Substitutions in a nanobody against an Erwinia amylovora AMP-binding enzyme

Target, the AMP-binding enzyme (possibly one domain of it): RNDDQVKIRGFRIEPGEIAACLGEHPEVREAAVIARTQHGEPQLLAYVVTQQPLEDLASVLRTFLADRLPAYMIPAAYIALAQLPLTANGKLDRRALPEPDDSAFARSAFEA

Starting nanobody, numbered sequentially along the chain: QVQLQESGGGLVQAGGSLRLSCAASGTIDSISIMGWYRQAPGKERELVASISSRGRAYYADSVKGRFTISRDNAKNTVYLQMNSLKPEDTAVYYCAVILGRSGLTYRSKKYWGQGTQVTVSS

All structures and effects on binding were predicted by computation, not measured.

1. The first design carried S50->N in CDR2, where the serine had hydrogen-bonded to target E24. It ranked lower than the starting nanobody and was set aside. N50 kept the bond, but the pose shifted: binder S52 and R54 engaged target E17 and E14, while binder Y37 lost its bond to the backbone of target E24. The longer side chain may have fitted only by displacing the nanobody.

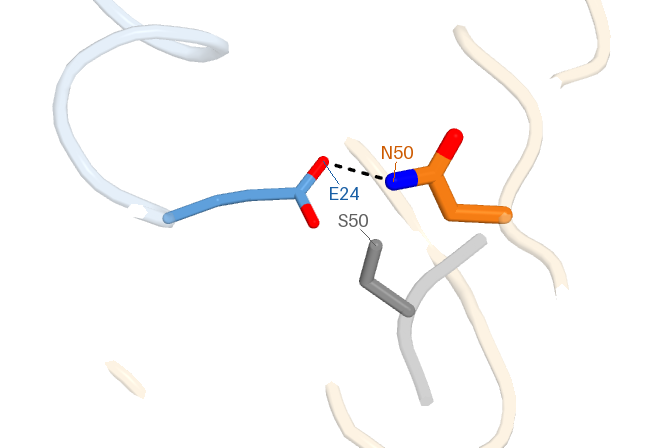
S50->N beside target E24, with the old side chain in gray, the new one in orange and target residues in blue. Throughout, dashed lines are the polar contacts of just the one model drawn; the text follows the consensus of the predictions, so the two can differ.

2. S50->Y replaced the same partner of target E24 with an aromatic residue. The predicted effect was strongly negative. No reliable binding arrangement emerged, plausibly because the ring needed much more room than this site offered.

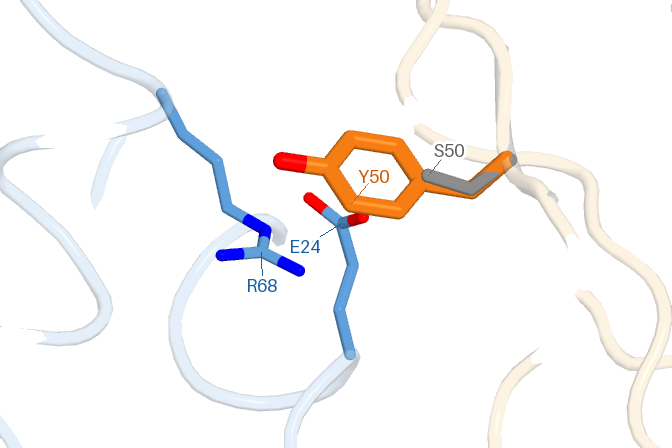
S50->Y laid onto the earlier design's pose, with target E24 and R68.

3. S50->N/R54->A changed that serine together with a CDR2 arginine that had only grazed target E17. The design ranked far lower than the start, and its placement on the target was uncertain. With N50 alone, R54 had formed a salt bridge to target E14, so the shifted pose may have depended on this arginine.

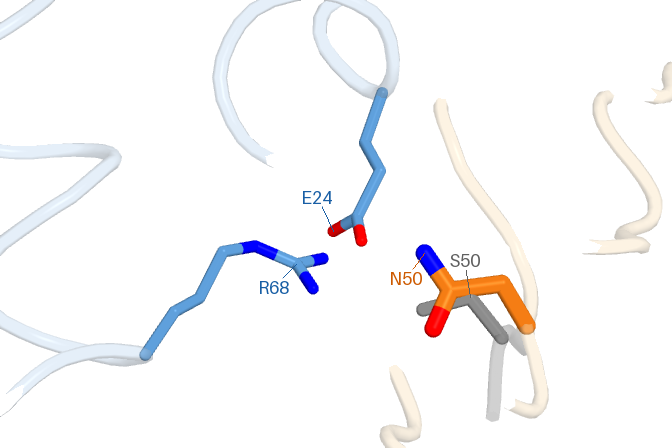
S50->N with target E24 and R68.

4. G100->I/G103->D replaced two CDR3 glycines. G100 had lightly brushed target G16, A19 and A20, and G103 had lacked a regular partner. The pair was predicted to boost binding greatly, and this became the best design so far. I100 settled against target G16 and A20, while D103 just reached target G90 and K91. Small residues leave a helix surface open to a branched hydrophobic side chain, which offered a likely explanation, although this design did not separate the two substitutions.

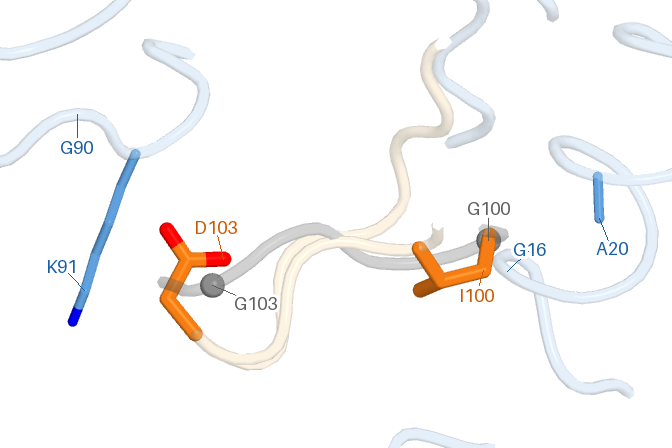
G100->I/G103->D with target G16, A20, G90 and K91.

5. S108->R altered a CDR3 serine that had rested against target A19, hydrogen-bonded to its backbone and paired backbone to backbone with target A31. The ranking was essentially unchanged, so design 4 stayed in place. In a different pose, R108 bonded to the backbone of target G23, H25, P26 and V28, and its own backbone paired with target R29. One set of polar contacts had apparently been traded for another of similar worth.

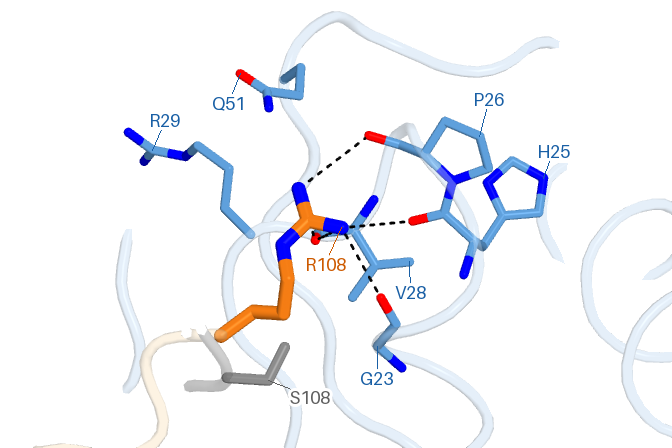
S108->R with target G23, H25, P26, V28 and R29, the old binder laid onto the new pose.

6. Next came R56->L/L104->T. In the best design so far, R56 in CDR2 had no consistent partner, and L104 in CDR3 skimmed target R1, N2 and D4. The predicted effect was neutral, and neither substitution was kept. Neither new residue held a contact, suggesting that both positions were peripheral in this pose.

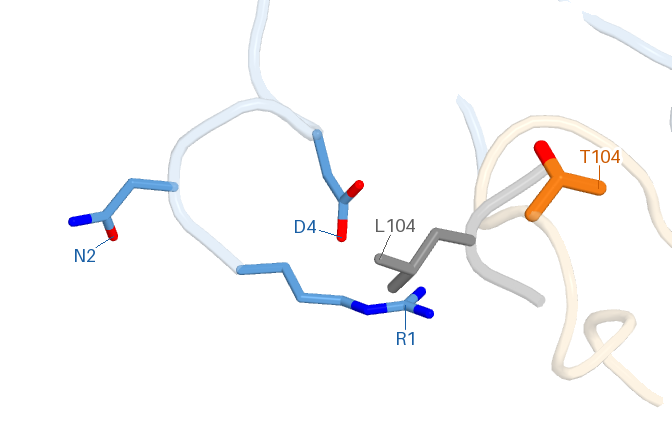
L104->T with target R1, N2 and D4.

7. Y106->F/K110->R made two conservative changes in CDR3. Y106 had lain against target D4 and P15 and paired with the backbone of V33, while K110 had bonded to the backbone of target G23, H25, V28 and R29. Together they were expected to reduce affinity and were dropped. F106 lost target D4, whereas R110 kept the lysine's bonds and added target P26. The missing hydroxyl or the bulkier cation could have been responsible, but the contacts did not settle which.

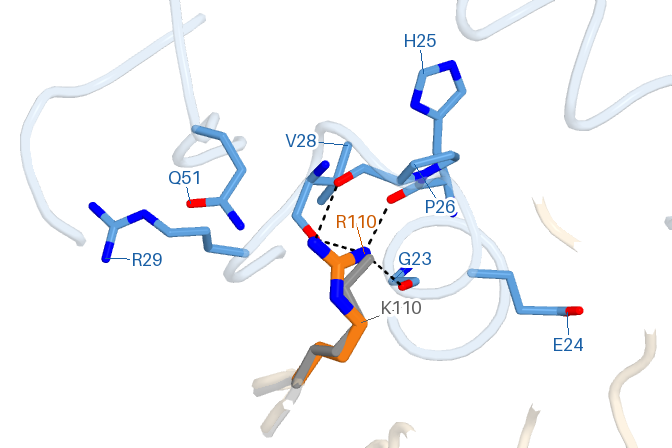
K110->R with target G23, H25, P26, V28 and R29.

8. I98->M changed a CDR3 residue seated on target A20, G23 and E24. This design ranked far below the best design so far. M98 still reached target G23 and E24 but no longer A20, and binder S108 lost its packing against target A19. A flexible, unbranched chain probably covered this shallow helix face less well than isoleucine.

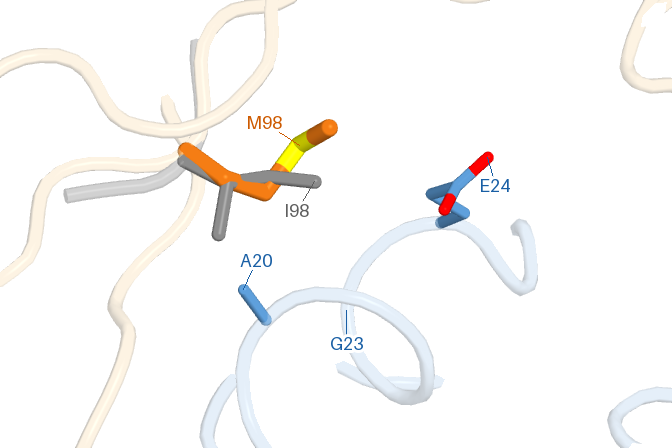
I98->M with target A20, G23 and E24.

9. S53->R/R101->L changed a CDR2 and a CDR3 residue, neither of which had been in steady contact with the target. The design ranked higher and replaced design 4 as the best design so far. The new side chains also stayed clear of the target, while binder R107 moved from target A32 to L92. The contacts did not explain the gain, which may have arisen indirectly through loop shape.

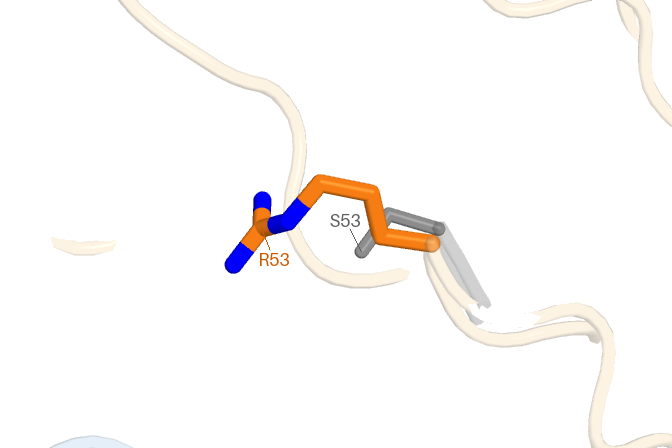
S53->R, with no target residue close enough to be drawn.

10. I98->Y/S108->W put aromatic rings in place of the isoleucine on target A20, G23 and E24 and the serine at target A19 and A31. Binding was predicted to diminish sharply, and the pair was discarded. Y98 added bonds to the backbone of target G23 and E24, and W108 spread from target A19 and A20 to R29 and E30. However, the pairing with target A31 disappeared, and the pose shifted, taking binder I33 and Y37 off target E24. The combined bulk may have pried the interface out of position.

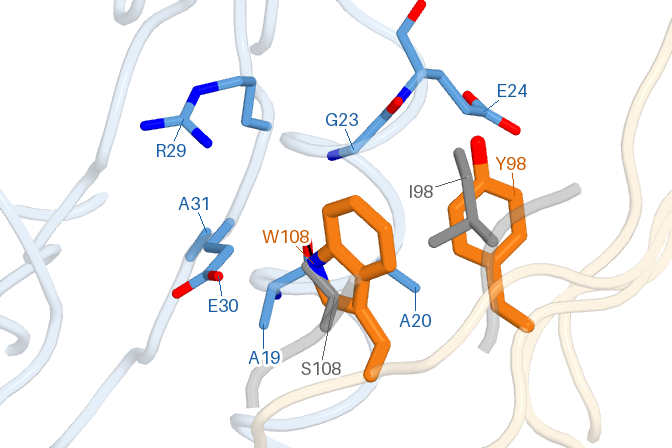
I98->Y/S108->W with target A19, A20, G23, E24, R29, E30 and A31.

11. In I33->L/D103->E, the CDR1 isoleucine had contacted target A20 and E24, and the CDR3 aspartate had sat at the edge of target K91 and L92. The predicted effect was negative, so design 9 remained the base. L33 kept the same partners, E103 grazed only target K91, and binder R107 lost target L92. Hydrophobicity and charge were preserved, so side-chain shape or length probably mattered at one or both sites.

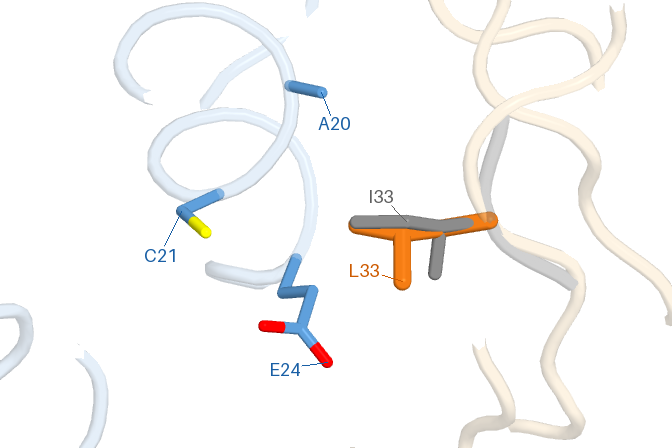
I33->L with target A20, C21 and E24.

12. D103->Q/S108->I removed the charge near target K91 and L92, along with the hydroxyl beside target A19. The design ranked lower and was not kept. Q103 only brushed target D4. I108 lay against target A19, A20, E30 and A31 and retained the backbone pairing, but lost the hydrogen bond to A19. The added hydrophobic contact seemingly did not make up for the lost polar bond, the lost charge or both.

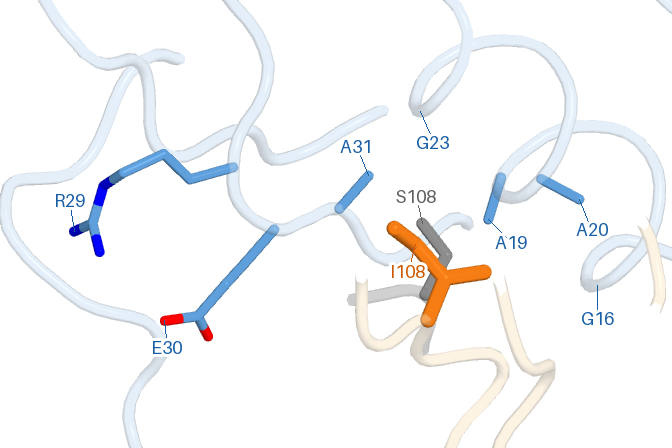
S108->I with target A19, A20, E30 and A31.

13. S108->D was tried alone, again replacing the serine that had engaged target A19 and A31. It was expected to enhance affinity, and it became the best design so far. The pose shifted so that D108 lay against target R29 and paired with its backbone, while binder Y106 took over the pairing with target A31. In CDR2, R54 and R56 formed salt bridges to target E14 and E17, although framework Y37 left target E24 and P26. Arginine at 108 had also paired with R29, to no benefit, so the gain probably came from the wider rearrangement, perhaps helped by an acid next to that basic residue.

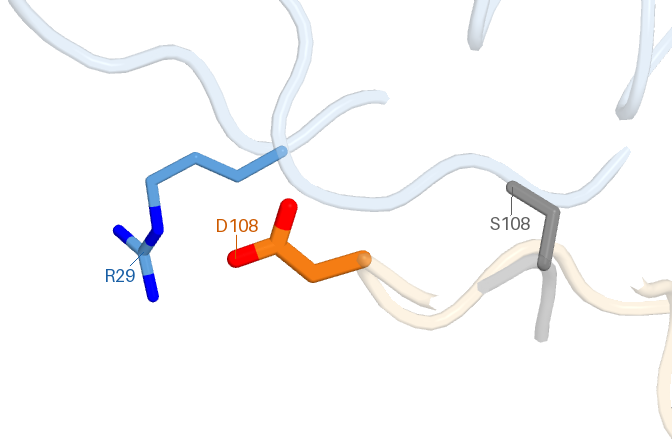
S108->D with target R29, the old binder laid onto the new pose.

14. I33->F/L104->R enlarged the residue on target A20, C21 and E24 and added charge to the one against target D4. The pair was predicted to diminish binding and was set aside. F33 kept the same neighbors. R104 formed a salt bridge with target D4 and paired with the backbone of V33, but also approached the like-charged target R94. Binder R53 gained a salt bridge to target E17, while R54 and R56 lost theirs. Repulsion or the disturbance of CDR2 may have outweighed the new contacts.

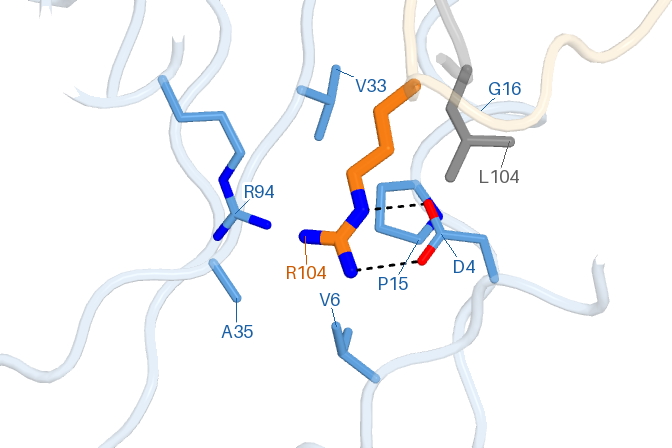
L104->R with target D4, P15, V33 and R94.

15. I100->G restored the original glycine where isoleucine had covered target G16, A19 and A20. The design ranked far lower, so isoleucine stayed. G100 made no lasting contact, and no other contact changes were noted. This single substitution isolated the value of I100 and supported the idea that covering this patch had contributed much of the gain in design 4.

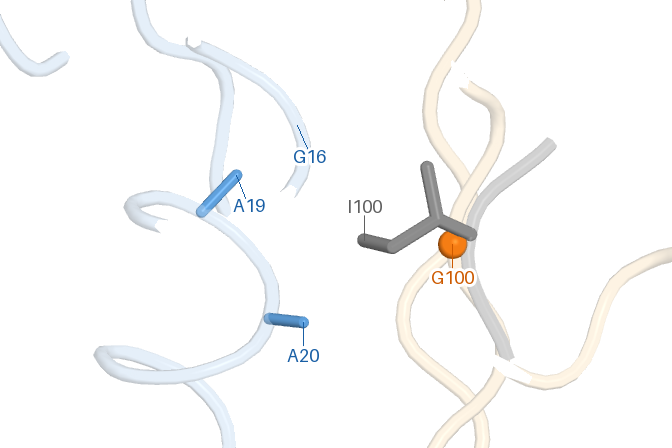
I100->G with target G16, A19 and A20.

16. I98->A/L104->E shortened the side chain on target A20, G23 and E24 and put an acid in place of the leucine against target D4. A large reduction in affinity was expected, and neither substitution was carried forward. E104 formed a salt bridge with target R94, but A98 fell out of contact and binder I100 lost target A19. Given the result with methionine, uncovering the helix was the likelier cause, although E104 was not tested alone.

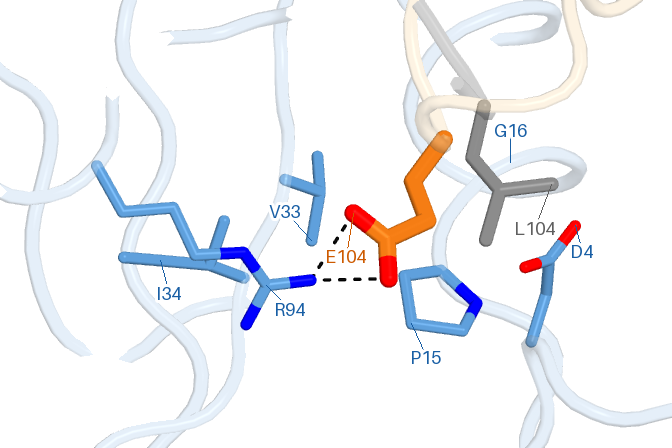
L104->E with target D4, P15, V33 and R94.

17. Y106->G/D108->Q changed both residues paired with the target strand. Y106 had contacted target A19, G23, V28, R29 and E30 and bonded to the backbone of A31, while D108 had held target R29. The predicted effect was strongly negative, leaving design 13 in place. G106 made only glancing contacts, and the pose shifted, with Q108 pairing with target A31 and binder R54 losing its salt bridge to target E14. Removing the ring, the charge or both apparently undid the arrangement reached in design 13.

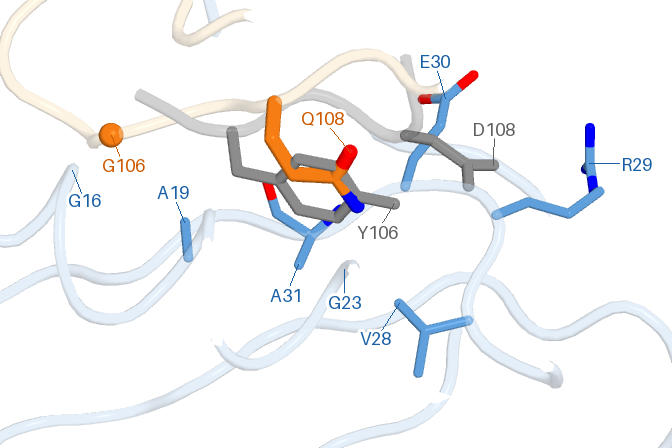
Y106->G/D108->Q with target A19, G23, V28, R29, E30 and A31, the old binder laid onto the new pose.

18. S102->R/L104->M replaced a CDR3 serine hydrogen-bonded to target K91 and the leucine against target D4. The design ranked about level with the best design so far and was not adopted. R102 had no stable partner, while M104 kept target D4 and also reached G16. The loss and gain may have cancelled, or both may have mattered little.

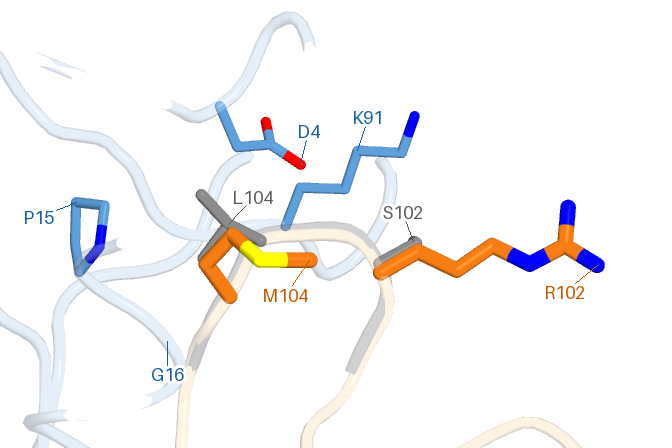
S102->R/L104->M with target D4, P15, G16 and K91.

Design 13 was the best overall, carrying S53->R/G100->I/R101->L/G103->D/S108->D. It ranked far higher than the starting nanobody, and its interface was predicted with confidence.

Final sequence: QVQLQESGGGLVQAGGSLRLSCAASGTIDSISIMGWYRQAPGKERELVASISRRGRAYYADSVKGRFTISRDNAKNTVYLQMNSLKPEDTAVYYCAVILILSDLTYRDKKYWGQGTQVTVSS

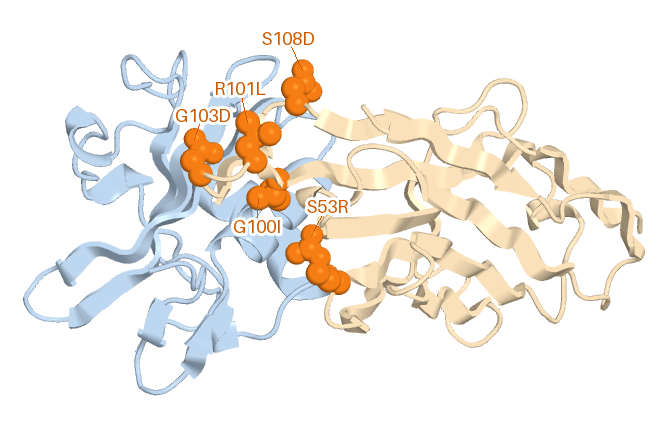
The final complex, with the target in pale blue, the binder in pale orange and the side chains that differ from the start as orange spheres.

Against this target, the predictions favored branched hydrophobic side chains over the helix face formed by target G16, A19, A20, G23 and E24. Isoleucine at binder positions 98 and 100 had the clearest support, since methionine at 98 and glycine at 100 were each very costly. Binder I33 lay on the same helix, and position 50 was best left as a small serine bonded to target E24.

Around that core, the favored pose paired CDR3 with the target strand from R29 to A31, using tyrosine at 106 and aspartate at 108, although the tyrosine was never changed alone. Binder R54 and R56 met the acidic target E14 and E17, D103 lay against target K91 and L92, and K110 bonded to the backbone of target G23. Position 104 tolerated threonine or methionine in paired substitutions.

The predictions argued against enlarging position 50, stripping side chains from the helix face, or placing large aromatics at 98 and 108 together. Extra hydrogen bonds or salt bridges did not improve the ranking when they came with poorer coverage of that helix.